# Antibody variants against a DsrE/DsrF-like protein

The antibody Fv covered a mostly helical surface on a DsrE/DsrF-like family protein from Eubacteriales, where acidic and basic side chains lay among polar and aliphatic ones.

Target sequence: MKVILHVNEKDRWDMAIGNIHNLLKLDPELIIEMLVHGEAIVNLEEKVSKSLGIYDDLEELSKKGVKFAACNNTMQKMKIDKNEMCDFVTVVPAGVMELIKKQNEGYSYVKP

Starting antibody: VH: QITLKESGPTLVKPTQTLTLTCTFSGFSEDPDYLIFSWIRQPPGKALEWLASILYLDYKSYNPSLKSRLTVTKDTSKNQVVLTMTNMDPVDTATYYCARLYSRALDYWGQGTLVTVSS VL: DIQMTQSPSSLSTSVGDRVTITCRASQDIRKSLAWYQQKPGKAPKLLIYDATKLQSGVASRFSGSGSGTDFTFTISSLQPEDVATYFCQQFWGGLITFGQGTKLEIK

A model of the two together, with the target as the first chain:
């Protein structure tokens, strides 16, 4: 079973991360991607994530196979360089296209 | 040496606008990544969070007070400013600024008592 | 809004005793909880962050445990200088809520 979570709002971050942890508790083999764009994308920057106290959790989830995808169009709009992102973050060309592509690959769509 | 210091009026009249300034110094981090919160404590009562100002000027406000609050940060002056409109005697409290790091408030100012009275 | 229910509201015990204070969150906040000590006329001092982690420079007799909704703060052996009010604090979705506090006194 495969799921893509769609996060674009900072205020929904904690709920989304909590959802991922709960899903892995129920099914440790679940394939999970979190696609981030909008203002929430700054939470995937290394310095920001450390200052917010979320970096270690993100790194742990990444080691468990969770994919964190950042929208390149959003990064360009906000002038965020890839070198500023956490090492485990994957940059995708466009967030909307990634959502479409993964759903065509059989991912369930969740917006927390 | 890390310091936070609140400054502003100690007495305001009902309906007036309160402006408080927090001057910070001694942090080794880039000031743009520092997160600050304002907290108040009425005499003998619990702490109440008011607002936080984060990276890229993202702001978070106590929902019950949001319409009365504005927070800004000027890193060139090492200042965080809280504005609270329509003050009332129930707003009498000690006002603190504090640094938020890893979801906790690790450095606090000494606080400033603001009395709202005719 | 997340509510934090802290208990007891006050506690009186003897030097050397084990002290336990609890906080309950109205919803799952995972480990996003901190504990503070406040002495009269002073700003709060951070003791525990991330539910269980001891702040630098804080005595090892202080500890925290729990996750989700139920959290416990413990002083393993009460010292005279521990007379204070203790608060829990949550951070979730960009919002902060404090418990009402527990006033700790020595008999």
């Amino acid at each position: 079973m495969k799921v893509i979570l769609h996060v674009n709002e900072k205020d929904r971050w904690d709920m989304a991360i909590g959802n991922i942890h709960n899903l892995l508790k129920l099914d440790p083999e679940l394939i999970i991607e979190m696609l981030v764009h909008g203002e929430a994308i700054v939470n995937l920057e290394e310095k920001v994530s450390k200052s917010l106290g979320i970096y270690d959790d993100l790194e742990e989830l990444s080691k468990k196979g969770v994919k964190f995808a950042a929208c390149n169009n959003t990064m360009q709009k906000m002038k965020i360089d890839k070198n500023e992102m956490c090492d485990f973050v994957t940059v995708v060309p466009a967030g909307v296209m990634e959502l479409i592509k993964k759903q065509n690959e059989g991912y369930s769509y969740v917006k927390p | 040496q890390i310091t936070l210091k609140e400054s502003g009026p100690t007495l305001v009249k009902p309906t007036q606008t309160l402006t408080l300034t927090c001057t910070f110094s001694g942090f080794s981090e880039d000031p743009d990544y520092l997160i600050f919160s304002w907290i108040r404590q009425p005499p003998g009562k619990a702490l109440e969070w008011l607002a936080s100002i984060l990276y890229l000027d993202y702001k978070s406000y106590n929902p019950s007070l949001k319409s009365r609050l504005t927070v800004t940060k000027d890193t060139s002056k090492n200042q965080v400013v809280l504005t609270m409109t329509n003050m009332d005697p129930v707003d009498t409290a000690t006002y603190y600024c504090a640094r938020l790091y890893s979801r906790a408030l690790d450095y606090w100012g000494q606080g400033t008592l603001v009395t709202v009275s005719s | 809004d997340i509510q934090m229910t802290q208990s007891p509201s006050s506690l009186s015990t003897s030097v050397g005793d084990r002290v336990t204070i609890t906080c309950r969150a109205s919803q799952d906040i995972r480990k996003s909880l901190a504990w503070y000590q406040q002495k009269p006329g002073k700003a709060p001092k951070l003791l525990i962050y991330d539910a269980t982690k001891l702040q630098s420079g804080v005595a090892s007799r202080f500890s925290g445990s729990g996750s989700g909704t139920d959290f416990t703060f413990t002083i393993s052996s009460l010292q005279p200088e521990d007379v204070a009010t203790y608060f829990c604090q949550q951070f979730w979705g960009g919002l902060i809520t404090f418990g009402q506090g527990t006033k700790l006194e020595i008999k």

The site included target K10, D11, D14 and H21, along with much of the stretch from E39 to D57. Antibody residues are labelled heavy or light and numbered sequentially along each chain; residues without a chain label belong to the target. Each mutant was compared with the incumbent, the best design up to that point. All structures and mutation effects came from computational prediction, and none was measured.

## 1. Heavy chain, R to A at position 103

In the starting design, heavy R103 in CDR-H3 formed a salt bridge with D14 and a hydrogen bond to the backbone of L52. Alanine was predicted to impair binding severely and was rejected. The mutant could not be placed reliably on the target, but a methyl side chain can supply neither interaction, which probably explained the loss.

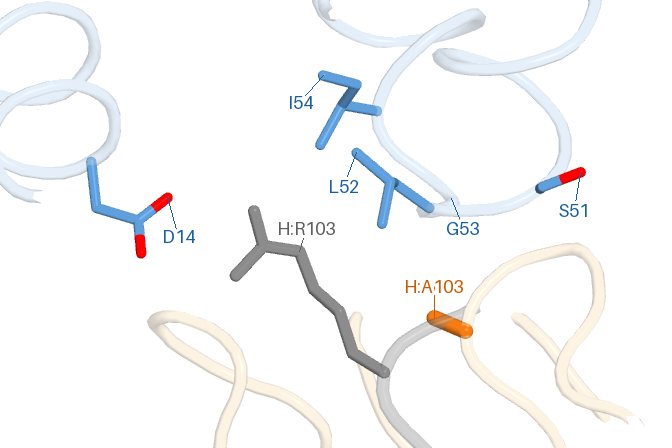
Heavy R to A at position 103 near D14 and L52, with the old side chain gray, the new one orange and target residues blue. Throughout, dashed lines are the polar contacts of just the one model drawn; the text follows the consensus of the predictions, so the two can differ.

## 2. Light chain, W to R at position 92

Light W92 in CDR-L3 rested against D14. Predicted binding diminished sharply with arginine, so tryptophan stayed. The modelled complex was too uncertain to assign new contacts. Although arginine can pair with aspartate, this position may have depended on the broad, flat indole ring.

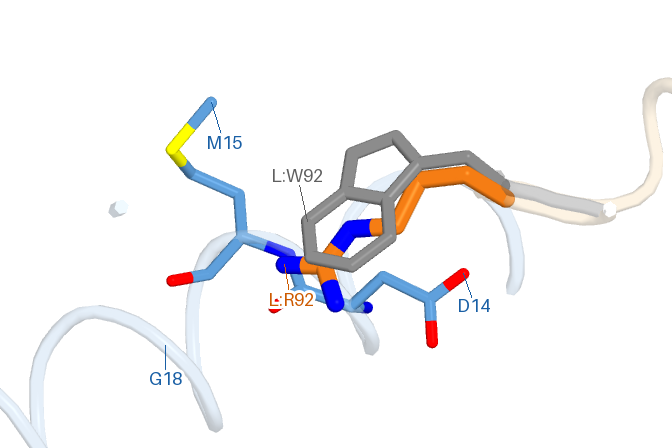
Light W to R at position 92, overlaid on the incumbent's pose, with D14, M15 and G18.

## 3. Heavy chain, Y to E at position 55

Heavy Y55 in CDR-H2 lay against V42 and V48. Glutamate was predicted to improve binding, and this mutant became the incumbent. Heavy E55 still touched the valines and added a salt bridge with K10. The gain likely came from pairing a target charge while preserving some nonpolar contact.

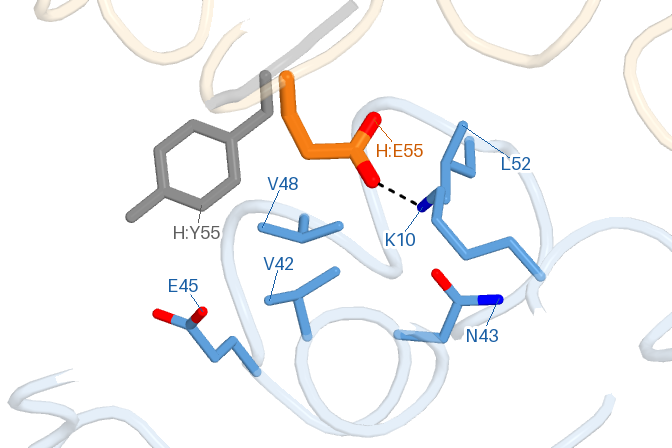
Heavy Y to E at position 55, with K10, V42 and V48.

## 4. Heavy chain, R to K at position 103

Heavy R103 still linked D14 to the L52 backbone. Lysine was predicted to diminish binding greatly, and arginine was retained. Heavy K103 only grazed D14, L52, G53 and I54, and a backbone hydrogen bond gained between heavy Y33 and S51 did not compensate. Positive charge alone appeared insufficient, perhaps because lysine lacks the reach and spread of hydrogen-bond donors that a guanidinium group offers.

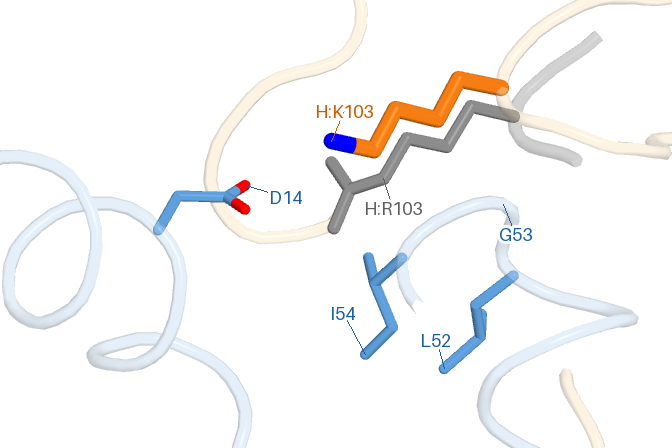
Heavy R to K at position 103, with D14, L52, G53 and I54.

## 5. Light chain, G to N at position 93

Light G93 in CDR-L3 hydrogen-bonded to D14 through its backbone. Asparagine strongly impaired predicted binding and was not carried forward. Light N93 kept that bond, contacted D11 and D14, and hydrogen-bonded to their backbones. These added contacts did not explain the result; possibly the loop needed a conformation that glycine adopts most easily.

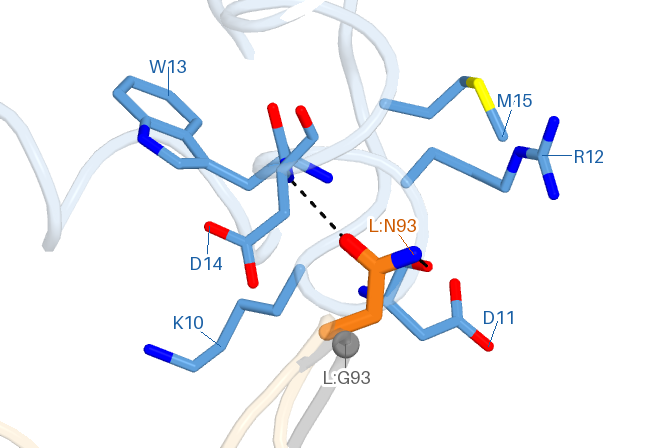
Light G to N at position 93, with the target segment from K10 to M15.

## 6. Heavy chain, S to R at position 102

Heavy S102 in CDR-H3 shared a backbone-to-backbone hydrogen bond with S51. The mutation to arginine was predicted to boost binding and joined heavy E55 in the incumbent. Heavy R102 preserved the bond and also lay against G53. No salt bridge appeared, so the benefit may have come from a longer side chain covering the backbone left exposed at this glycine.

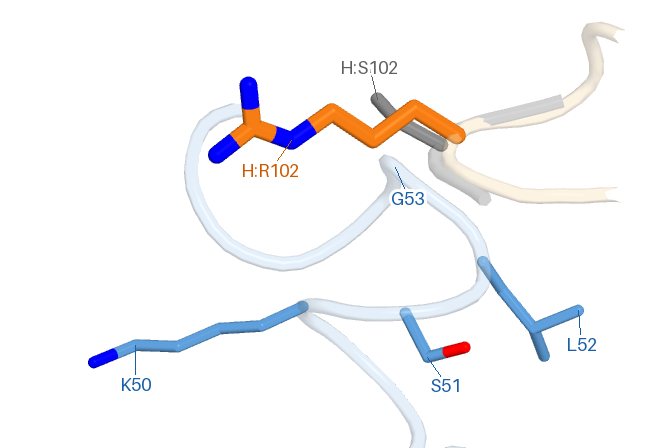
Heavy S to R at position 102, with K50, S51, L52 and G53.

## 7. Heavy chain, Y to I at position 58

In the incumbent, heavy Y58 in CDR-H2 contacted K10 and E39. Isoleucine was predicted to impair binding, so tyrosine remained. Heavy I58 touched K10 but no longer reached E39, suggesting that a short, branched side chain covered this charged patch less well than the aromatic ring.

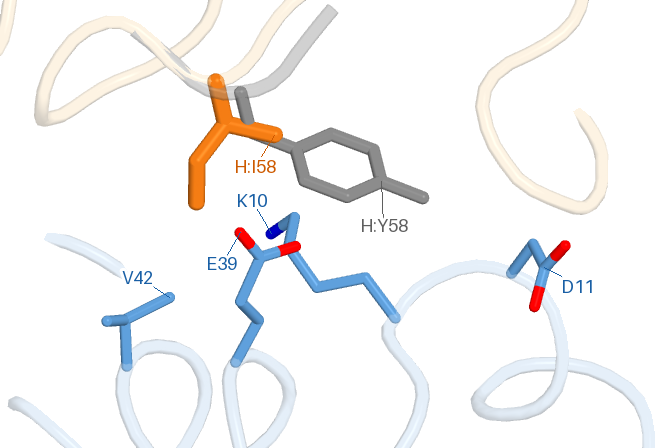
Heavy Y to I at position 58, with K10, D11, E39 and V42.

## 8. Heavy chain, Y to R at position 58

Arginine next replaced the same tyrosine beside K10 and E39. Modelled binding was greatly diminished, and the incumbent stood. Heavy R58 touched V42 but brought its positive charge close to K10. Repulsion, added to the loss of the ring, plausibly explained why arginine fared worse than isoleucine.

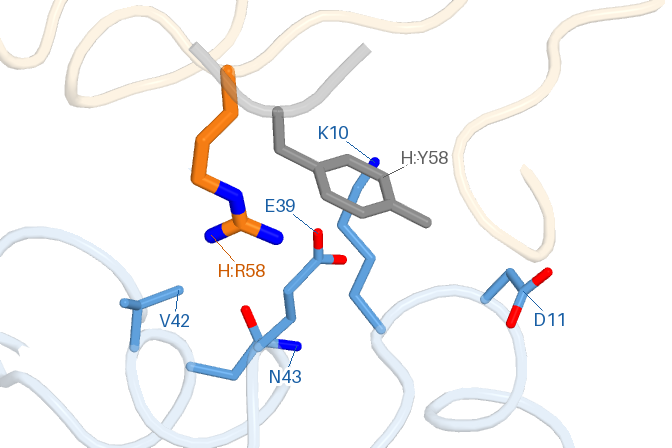
Heavy Y to R at position 58, with K10, E39 and V42.

## 9. Heavy chain, I to Y at position 35

Heavy I35 in CDR-H1 made only marginal contact with S51 and L52 in the incumbent. Tyrosine left predicted binding essentially unchanged and was not adopted. The larger ring settled against those residues, and heavy E55 picked up contact with V42. The extra packing may have been offset by the cost of accommodating a bulkier group.

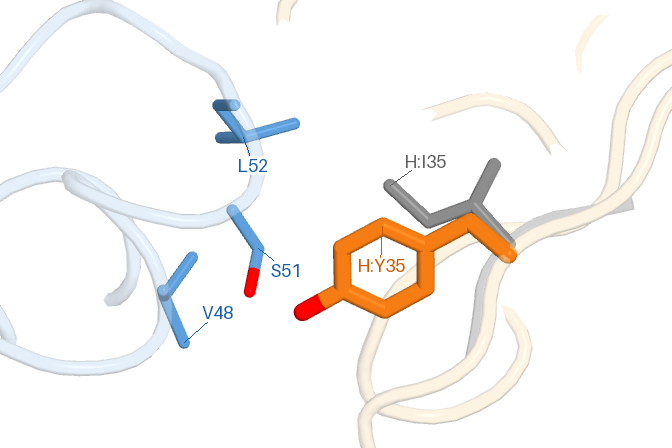
Heavy I to Y at position 35, with V48, S51 and L52.

## 10. Light chain, G to Y at position 94

Light G94 in CDR-L3 only brushed D14. Tyrosine was predicted to improve binding and entered the incumbent alongside heavy E55 and heavy R102. Light Y94 nestled against K10, D11 and L52 and hydrogen-bonded to N43. Elsewhere, light F91 gained contact with L52, while heavy Y58 lost contact with E39. The new ring probably filled unused space, with its hydroxyl suiting the polar side chain of N43.

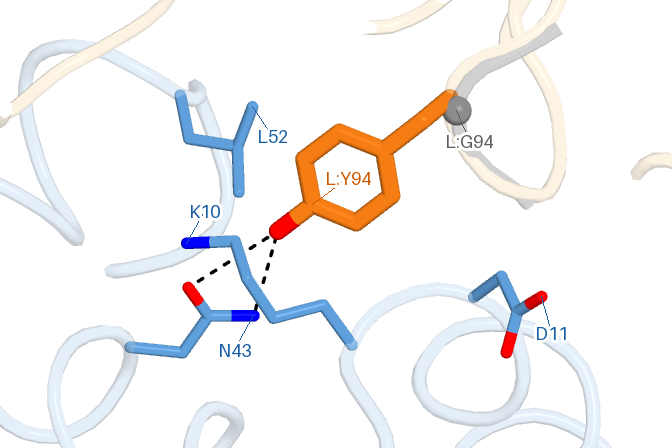
Light G to Y at position 94, with K10, D11, N43 and L52.

## 11. Heavy chain, R to W at position 103

Heavy R103 engaged D14 and the L52 backbone in the updated incumbent as before. With tryptophan, binding was predicted to be severely impaired, and the mutant was discarded. Heavy W103 leaned on L52 and I54 without the polar interactions of arginine. Heavy Y33 gained a backbone hydrogen bond to S51 and heavy I35 met L52, but light F91 and light Y94 lost their contact with L52. Nonpolar bulk apparently could not replace the salt bridge and may have disturbed neighbouring packing.

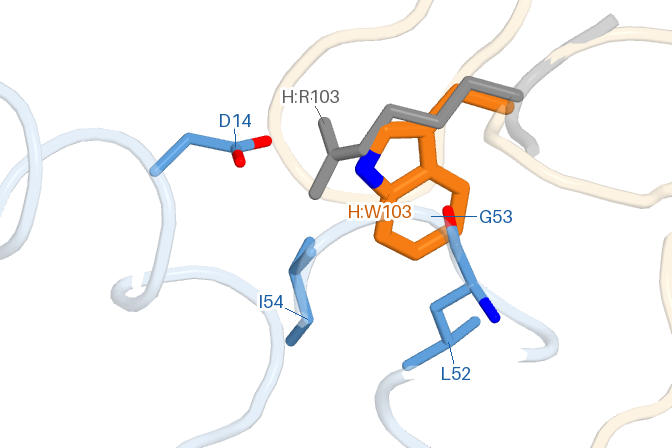
Heavy R to W at position 103, with D14, L52, G53 and I54.

## 12. Light chain, R to K at position 30

Light R30 in CDR-L1 lay against H21, hydrogen-bonded to it and formed a salt bridge with D57. Lysine was predicted to diminish binding and was rejected. Light K30 exchanged all of these interactions for a hydrogen bond to N22. The flat guanidinium group seemed better able to engage the histidine and aspartate together than a compact amino group.

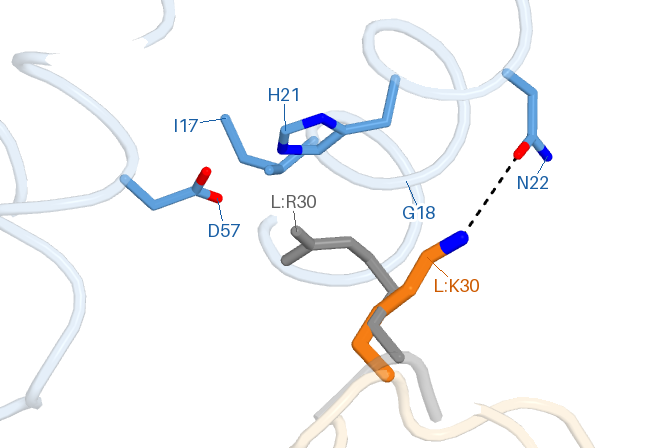
Light R to K at position 30, with H21, N22 and D57.

## 13. Light chain, G to I at position 93

Light G93, now next to light Y94, still made its backbone hydrogen bond to D14. Isoleucine impaired predicted binding, so glycine was kept. Light I93 retained the bond and touched D11; light K53 gained a salt bridge with D56, while light F91 lost contact with L52. Since polar and nonpolar replacements both added contacts yet fared worse, the position likely favored glycine's small size or backbone freedom.

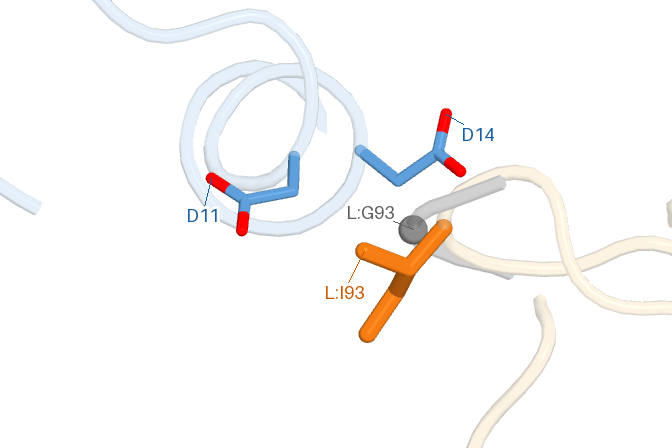
Light G to I at position 93, with D11 and D14.

## 14. Light chain, K to A at position 53

Light K53 in CDR-L2 made only glancing contact with D56 in the incumbent. Alanine was predicted to have little effect on binding, and lysine stayed in place. Light A53 had no consistent contact with the target, and the tolerated loss of charge suggested that this peripheral position contributed little.

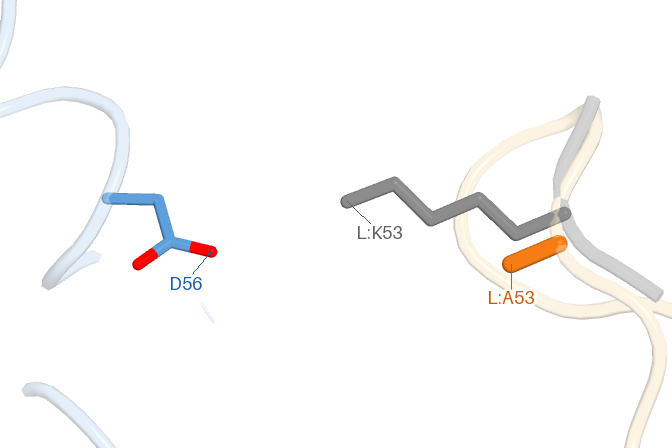
Light K to A at position 53, with D56.

## 15. Heavy chain, R to H at position 103

Histidine replaced heavy R103, the partner of D14 and the L52 backbone. The mutation was predicted to diminish binding sharply and was not retained. Heavy H103 preserved the hydrogen bond to L52 but made no salt bridge. Heavy Y33 gained a backbone hydrogen bond to S51, and light F91 lost contact with L52. No replacement at this position had reproduced the D14 salt bridge, making its absence the likeliest shared cause.

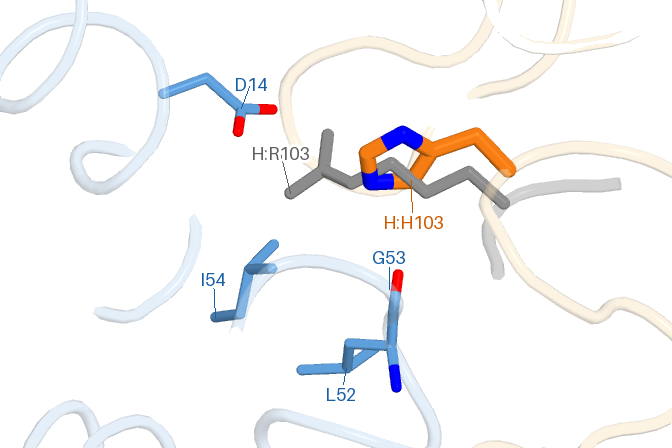
Heavy R to H at position 103, with D14, L52, G53 and I54.

## 16. Heavy chain, R to K at position 102

Heavy R102 bonded to S51 backbone to backbone and rested against G53. Predicted binding was about the same with lysine, and the incumbent kept arginine. Heavy K102 reproduced these contacts, suggesting that a long, basic side chain sufficed here without a guanidinium group.

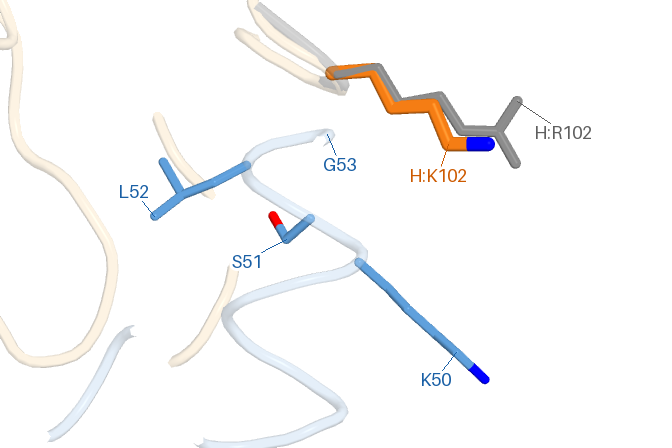
Heavy R to K at position 102, with K50, S51, L52 and G53.

## The final design and what the target favored

The best design carried Y to E at position 55 and S to R at position 102 in the heavy chain, and G to Y at position 94 in the light chain. Together, these mutations were predicted to improve binding greatly over the start, and the interface was modelled with confidence.

Final antibody: VH: QITLKESGPTLVKPTQTLTLTCTFSGFSEDPDYLIFSWIRQPPGKALEWLASILELDYKSYNPSLKSRLTVTKDTSKNQVVLTMTNMDPVDTATYYCARLYRRALDYWGQGTLVTVSS VL: DIQMTQSPSSLSTSVGDRVTITCRASQDIRKSLAWYQQKPGKAPKLLIYDATKLQSGVASRFSGSGSGTDFTFTISSLQPEDVATYFCQQFWGYLITFGQGTKLEIK

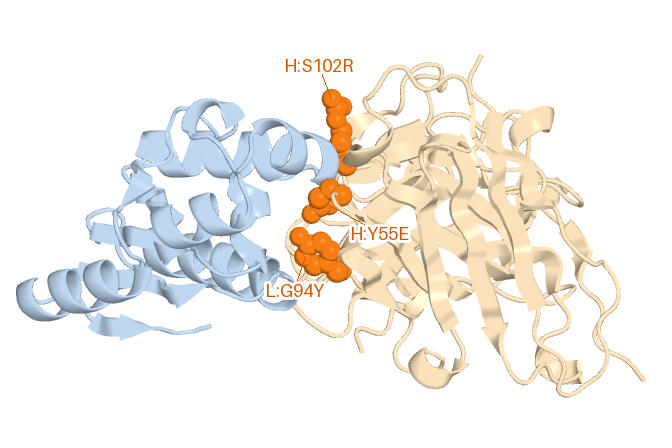
The whole final complex, with the target pale blue, the antibody pale orange and side chains that differ from the start as orange spheres.

The predictions favored a closely specified arrangement around D14: arginine at heavy 103 bridging to the L52 backbone, tryptophan at light 92 and glycine at light 93. Near K10, they favored glutamate at heavy 55 and tyrosines at heavy 58 and light 94, the latter also reaching N43 and L52. Arginine suited light 30, against H21 and D57, whereas either arginine or lysine served at heavy 102. Heavy Y33, heavy Y101 and light F91 supplied further packing between K47 and L52 but were not varied, and the mutations at heavy 35 and light 53 mattered little.

The predictions argued against replacing the bridging arginines at heavy 103 and light 30, even with lysine. They also disfavored removing the rings at light 92 and heavy 58, placing positive charge beside K10, and adding a side chain at light 93. Additional contacts alone were an unreliable guide to predicted binding on this surface.